# Designing a minibinder against a flavodoxin family protein

This site on a flavodoxin family protein from Gammaproteobacteria poses a mixed chemical problem. A strand offers backbone hydrogen-bonding groups beside nonpolar side chains, while the neighbouring helices and loops carry charges of both signs. No binding was measured: all structures and outcomes here are computed predictions.

Target sequence: MNVLIVLAHPEPHSFNAHLAEQARQACLAQGHQVKTVDLYQEGFDPRESAGHYPSRKQADRFDAMQEQRHHWTTQALPAEIRRHIELLHWADTLVLQFPFWWFGAPAIIKGWMDRVFVYGGIYDSRHRHENGVMRGKRALLTVTAGASAQACAPNGRDGDMRLMLWPIMHALHYIGFSVLEPFLVYGVRGGLAGEALQAQNAALAKVTQAYRDGLKAFSAWPVVPFNRNEDFDADLALKPGAPVYSPFVRHCDPD

Starting binder sequence: DRDLQELLSKLWRAINRLANSDSDDSEATDKVLPALARAFVDLASKIRKDSGSSESEKKELTASLEAIYHMLRSLTKDEEQKSELDKAMFG

A model of the two together, with the target as the first chain:
């Protein structure tokens, strides 16, 4: 299958860059085709702005959503955005590789989503969720944190890391991806020396090997459950008795 | 089917946490790993016995066990536990 790895880390020798390379090698060893995009190294501009659109439909006001639709329809999107969209269509599986910064993804990941998930081309009112443009494709988040697994647990001081990633997973589901269970790596810290560094290196080697071994069956990687369209009524409210998979989509309290 | 997918997801999350444990953690090795291996065996049996899923759905669910199997086996040092995982997956 075709695997697209999108790496977002400013340091080319980071553990994030290393883990992305390990994923690339593991996928190649299984006979997959792999393409890698390094958002920082290519200088991807994360800001959606009027300056990206030299022939705007509306000259006196920038409506980003309507300009995206206009430039999609006229095949006049910025060349870098067209290239990223072509890569998305080429991919059977998307891998987003990034550090957990400020309880989410780095800004460049959000900006990539803002600029690449164009209205009219990647989603619209008729092409969302299980009917989305990316249906039949899968997306994996591989995310590193400096904090411990316990600090990022549901009862941990830093909060439930997997839950904090749900908005990103929901956005991928919204455009049609089957969202794979994220692969989370904890305790990725700089500035260590001696025994502490040796212990971290051993722990990171162990989790990296587990990741590579899971990738031996990447096409069968477990999927995060989301409610289906049938779970919602005509007003888009969750039907009584429908399953609850996230605190973000739950039944209302009785009066 | 949706219930089995949720169990696969929960098992994956537990294995992902185990992968992040220290290499010499006796709690992980002596208690958590055997419990996850048993959960894997039970889930594999549940999928094979599921009367509510088509053959195609069972094939997809069984395939999803393979990624879990490889990761769990990677974390397993005991040869008897490895053999139990191998039997559950391929036997």
């Amino acid at each position: 299958m075709n695997v697209l790895i999108v790496l977002a880390h400013p340091e080319p020798h980071s553990f994030n860059a290393h883990l992305a390379e390990q994923a690339r090698q593991a996928c190649l060893a299984q006979g997959h085709q792999v393409k890698t995009v390094d958002l920082y190294q290519e200088g991807f501009d994360p800001r959606e702005s009027a300056g990206h659109y030299p022939s705007r439909k509306q000259a006196d006001r920038f409506d980003a959503m309507q300009e995206q639709r206009h430039h999609w329809t006229t095949q006049a999107l910025p060349a870098e955005i067209r290239r990223h969209i072509e890569l998305l269509h080429w991919a059977d599986t998307l891998v987003l590789q990034f550090p957990f910064w400020w309880f989410g993804a780095p800004a460049i990941i959000k900006g990539w989503m803002d600029r690449v998930f164009v209205y009219g081309g990647i989603y619209d009112s008729r092409h969302r969720h299980e009917n989305g443009v990316m249906r039949g494709k899968r997306a994996l988040l591989t995310v590193t944190a400096g904090a411990s697994a316990q600090a990022c647990a549901p009862n941990g001081r830093d909060g439930d890391m997997r839950l904090m990633l749900w908005p990103i997973m929901h956005a991928l589901h919204y455009i049609g991806f089957s969202v794979l269970e994220p692969f989370l790596v904890y305790g990725v810290r700089g500035g260590l020396a001696g025994e502490a560094l040796q212990a971290q290196n051993a722990a990171l080697a162990k989790v990296t090997q587990a990741y590579r071994d899971g990738l031996k069956a990447f096409s069968a990687w477990p999927v995060v459950p989301f409610n289906r369209n049938e779970d919602f009524d005509a007003d888009l409210a969750l039907k009584p008795g429908a399953p609850v998979y996230s605190p973000f989509v739950r039944h209302c309290d009785p009066d | 089917d949706r219930d089995l997918q949720e169990l696969l997801s929960k098992l994956w999350r537990a294995i992902n946490r185990l992968a992040n444990s220290d290499s010499d953690d006796s709690e992980a090795t002596d208690k958590v790993l055997p419990a996850l291996a048993r959960a894997f065996v039970d889930l594999a049996s549940k999928i094979r016995k599921d009367s509510g899923s088509s053959e195609s759905e069972k094939k997809e669910l069984t395939a999803s066990l393979e990624a879990i199997y490889h990761m769990l086996r990677s974390l397993t040092k005991d040869e008897e536990q490895k053999s139990e995982l191998d039997k559950a997956m391929f036997g």

The 91-residue binder meets the target mainly through helices 1 and 3. Residues cited with numbers above 91 belong to the target, the rest to the binder. Each round is compared with the parent, the best design so far.

## 1. N16V

According to the structural model, N16V in helix 1 decreases binding. Valine still rests against target F183 and L184, but lacks the amide that hydrogen-bonds to the L184 backbone. Nonpolar contact alone seems a poor substitute at this strand. The parent stays.

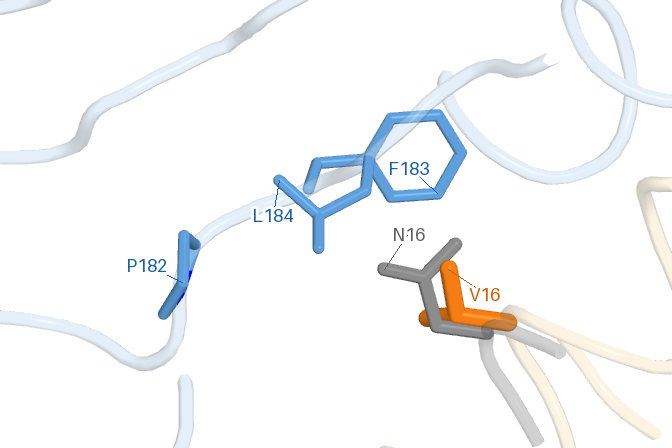
N16V beside target P182, F183 and L184, with the old side chain gray, the new one orange and target residues blue. Only one of the repeated predictions is pictured each time, with dashes for its possible hydrogen bonds; the discussion ignores those that don't recur across predictions.

## 2. Q5I, S64W and H70N

With Q5I, S64W and H70N in place, predicted binding stays about level. I5 in helix 1 only grazes the target. In helix 3, W64 settles against target A220 and V223, while N70 trades packing against D213 and K216 for a hydrogen bond to the D213 backbone. Binder R17 also gains a hydrogen bond to target Q150. Gains and losses may cancel, and no change is kept.

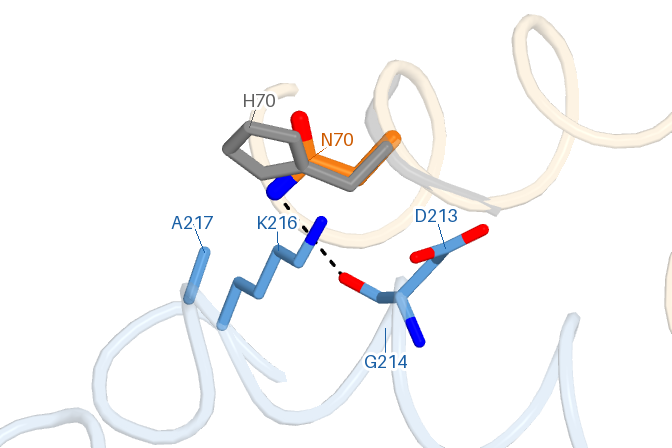
H70N beside target D213, K216 and A217.

## 3. R13L

Think of R13L in helix 1 as a predicted downgrade to binding. Leucine keeps contact with target R162 and removes a close pairing of positive charges, but forfeits the salt bridge to E181. That bridge probably outweighs the repulsion. R13 stays.

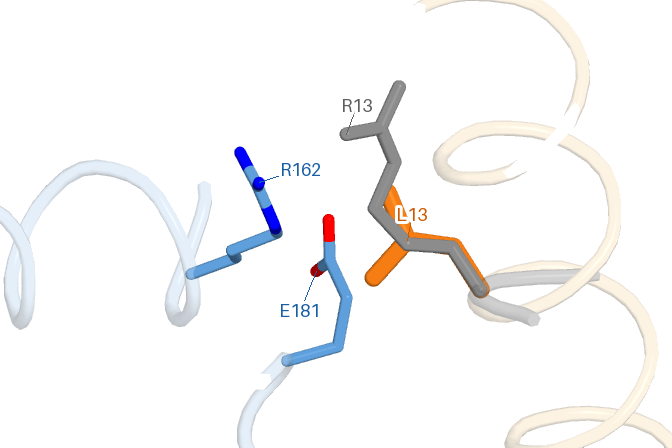
R13L beside target R162 and E181.

## 4. E66S, S74G and L75Y

The mutant carries E66S, S74G and L75Y in helix 3; predicted binding is greatly diminished. Glycine loses the hydrogen bond to target D213, and S66 and Y75 only brush A217 and K206, where their predecessors packed. Binder S21 also loses its hydrogen bonds to K206. The helix may sit less snugly, though no single change can be blamed. The parent stays.

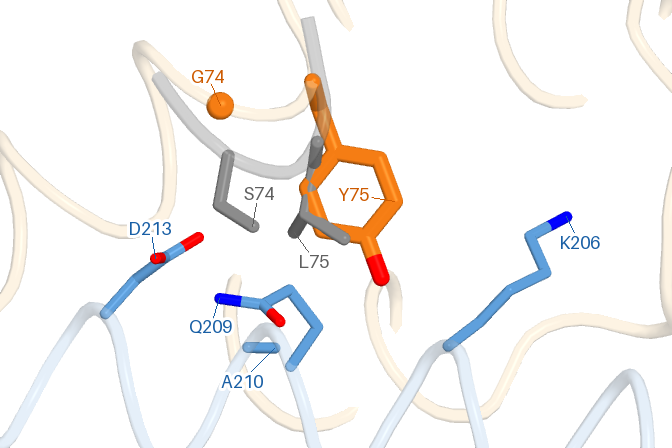
S74G and L75Y beside target K206, A210 and D213.

## 5. E6I, A19I and M71Y

According to the model, E6I, A19I and M71Y together sharply decrease binding, leaving no reliable placement for the binder. In the parent, E6 lies against target Y245, A19 skims V207 and its neighbours, and M71 in helix 3 nestles against F183, A210 and G214. Bulkier residues at 19 and 71 may crowd the target helix. All three changes are dropped.

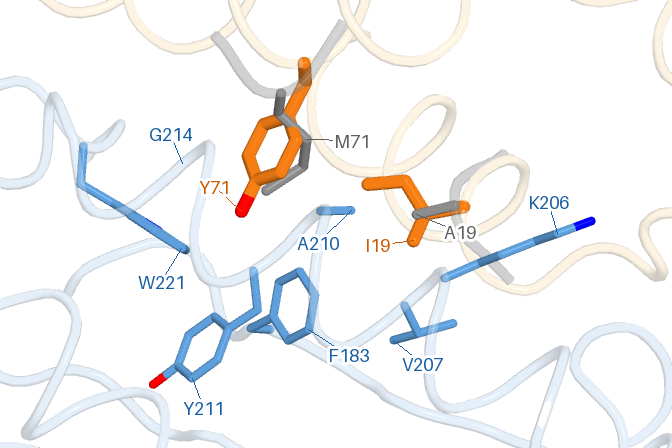
M71Y and A19I beside target F183, V207, A210 and G214.

## 6. R2L, S9A and N20W

With R2L, S9A and N20W in helix 1, predicted binding falls steeply, and the binder's position becomes uncertain. The parent's R2 is peripheral, but S9 hydrogen-bonds to target E181, and N20 to the backbone of L184 and Y186. Removing both the hydroxyl and the amide plausibly unseats the helix. Nothing is kept.

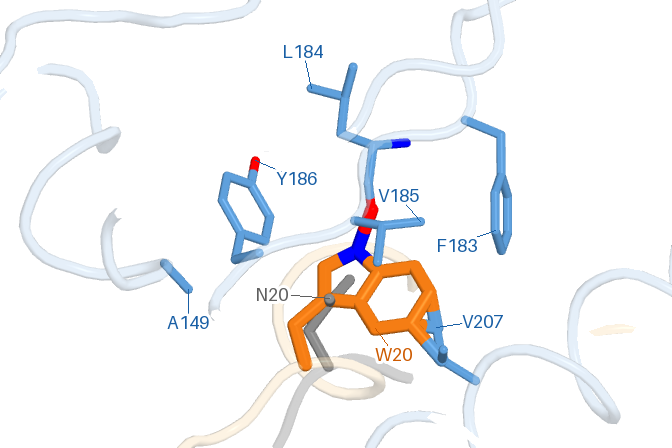
N20W beside target L184, V185 and Y186.

## 7. W12R, N20L and S21Y

Think of W12R, N20L and S21Y as a major predicted downgrade, with no dependable bound arrangement. Arginine brings charge where tryptophan lay against target E181, W221 and P222. Leucine cannot reproduce N20's hydrogen bonds, and tyrosine replaces the small loop serine bonded to target K206. Any of these could contribute. The parent stays.

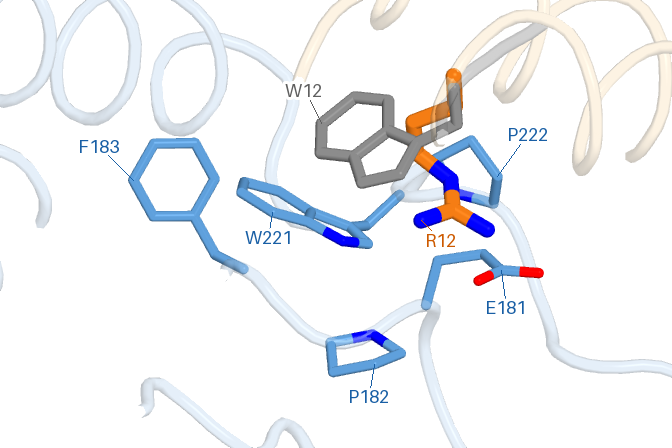
W12R, laid onto the parent's pose, beside target E181, W221 and P222.

## 8. E6D

In the E6D mutant, predicted binding is essentially preserved. The shorter acid in helix 1 loses its hold on target Y245, suggesting that this contact from position 6 matters little. E6 is retained.

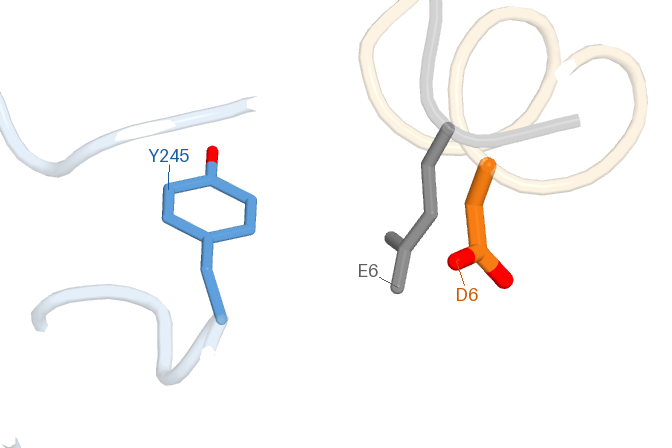
E6D beside target Y245.

## 9. R2K, R17D and H70Y

According to the structural model, R2K, R17D and H70Y together increase binding. In helix 1, K2 rests against target Y245, which arginine only grazed, and D17 forms a salt bridge with R162, where R17 had no stable partner. In helix 3, the larger ring of Y70 keeps contact with D213 and K216 and adds A217. Charge matching and broader packing may both help, but their shares are unknown. This variant becomes the parent.

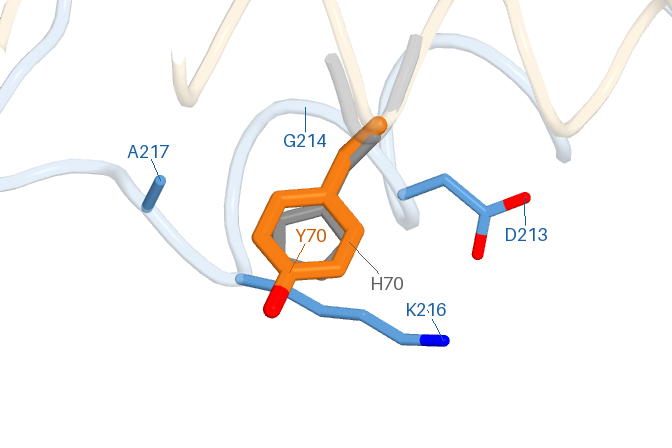
H70Y beside target D213, K216 and A217.

## 10. R13V, S21W and M71Y

With R13V, S21W and M71Y in place, modelled binding falls sharply, and the binder cannot be placed with confidence. Valine cannot form R13's salt bridge to target E181. Large rings replace both the serine bonded to K206 and the flexible methionine against F183, and may fit poorly. The parent stays.

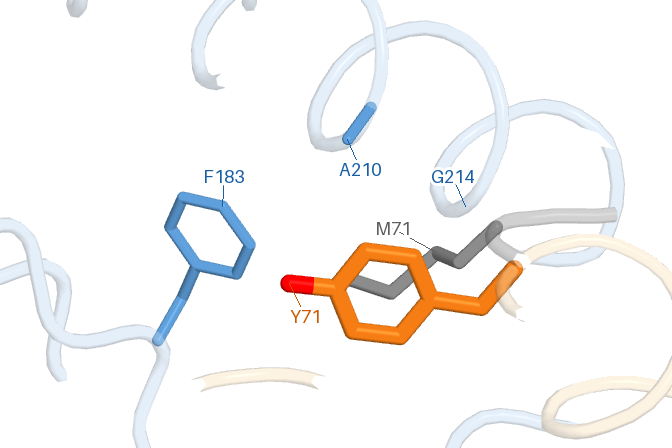
M71Y beside target F183, A210 and G214.

## 11. R13W, D17G and M71R

Think of R13W, D17G and M71R as a severe downgrade to predicted binding. No trustworthy pose emerges, but the parent suggests reasons: the changes remove the salt-bridge partners of target E181 and R162 and put a charge at the nonpolar patch around F183. None is carried forward.

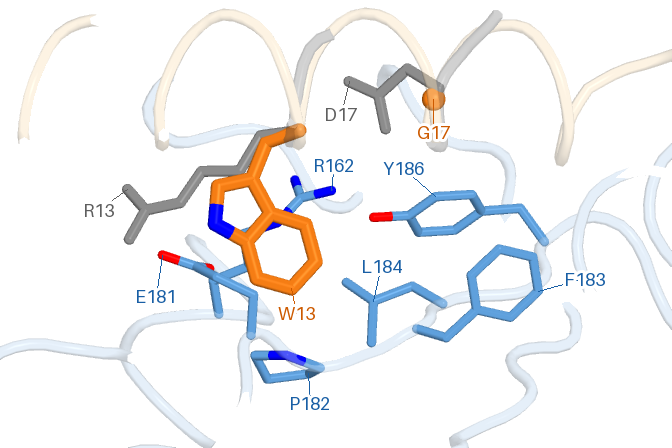
R13W and D17G, laid onto the parent's pose, beside target R162 and E181.

## 12. G52E

In the G52E mutant, computed binding is about the same. Neither residue at this loop position makes lasting contact with the target, which probably explains the result. G52 stays.

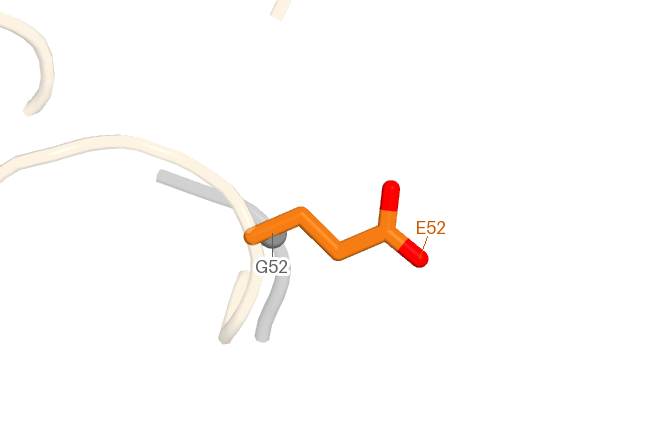
G52E, with no target residue near enough to draw.

## 13. R13W, N20M and Y70Q

According to the model, R13W, N20M and Y70Q greatly decrease binding and leave the binder's placement unresolved. They remove the charge paired with target E181, the amide bonded to the strand, and the ring lying along D213, K216 and A217. These losses may compound one another. The parent stays.

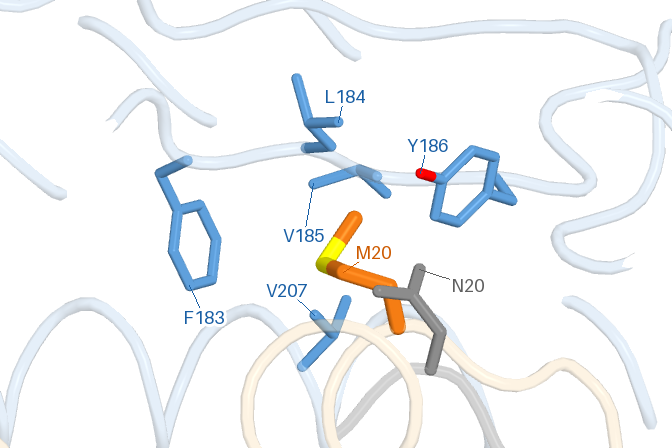
N20M, laid onto the parent's pose, beside target L184, V185 and Y186.

## 14. W12F

With W12F in helix 1, predicted binding rises. Phenylalanine touches the same target residues as tryptophan: E181, W221 and P222. Elsewhere, binder S9 gains packing against E181, and A67 against A217 and A220, while M71 loses contact with A210. The smaller ring may let both helices settle more closely. This variant becomes the parent.

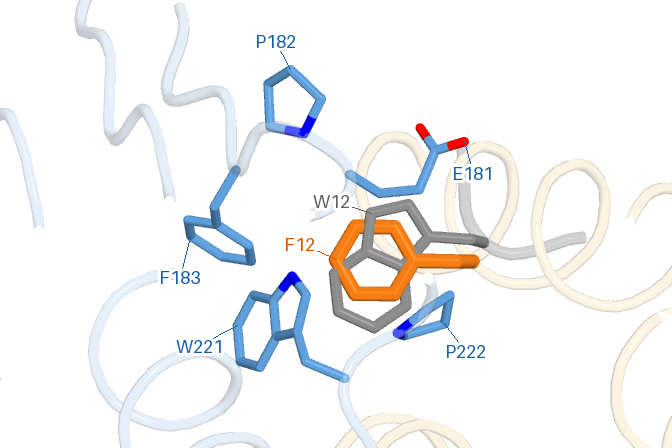
W12F beside target E181, W221 and P222.

## 15. K2R, L4F and A67V

Think of K2R, L4F and A67V as roughly neutral for predicted binding. In helix 1, R2 adds a hydrogen bond to target Y245, and position 4 remains without a steady partner. In helix 3, V67 gains G214 and P222 but gives up A220. Binder S64 gains a hydrogen bond to the A220 backbone, while Q5 loses its bond to V223 and I68 its contact with P222. The exchanges appear to balance, and the parent stays.

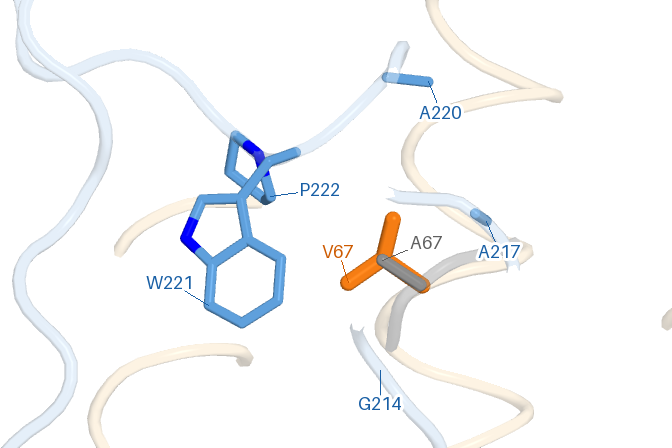
A67V beside target G214, A217, W221 and P222.

## The resulting design

The best design comes from round 14 and carries R2K, W12F, R17D and H70Y. It is predicted to bind far better than the start, with a confidently modelled interface.

Final sequence: DKDLQELLSKLFRAINDLANSDSDDSEATDKVLPALARAFVDLASKIRKDSGSSESEKKELTASLEAIYYMLRSLTKDEEQKSELDKAMFG

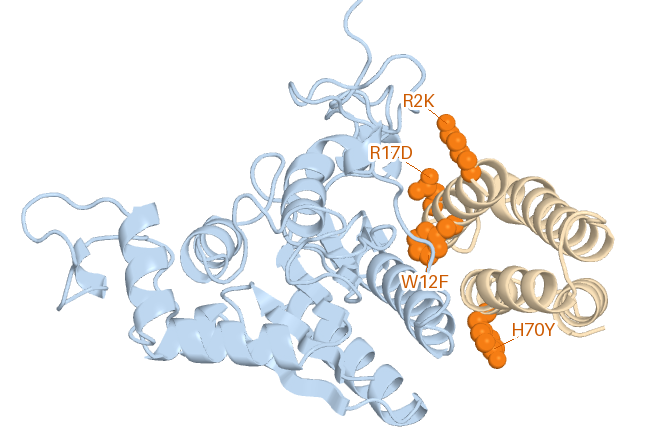
The whole final complex, with the target pale blue, the binder pale orange and side chains that differ from the start as orange spheres.

## What this target wants

In helix 1, the predictions favor phenylalanine over tryptophan at 12 against target W221 and P222, arginine at 13 to pair with E181, and asparagine at 16 to bond to the strand backbone. Single changes support each of these.

Combined changes suggest, less firmly, an acid at 17 facing target R162, asparagine at 20 along the strand, and lysine or arginine at 2 beside Y245. They also point to small hydrogen-bonding serines at 9, 21 and 74, for target E181, K206 and D213 respectively. In helix 3, the favored design has tyrosine at 70 along the target helix and flexible, nonpolar methionine at 71 against F183.

The predictions argue against trading the polar contacts at 13, 16, 20 and 21 for hydrophobic side chains. Tyrosine or arginine at 71 also looks risky, though each was tried only alongside other changes.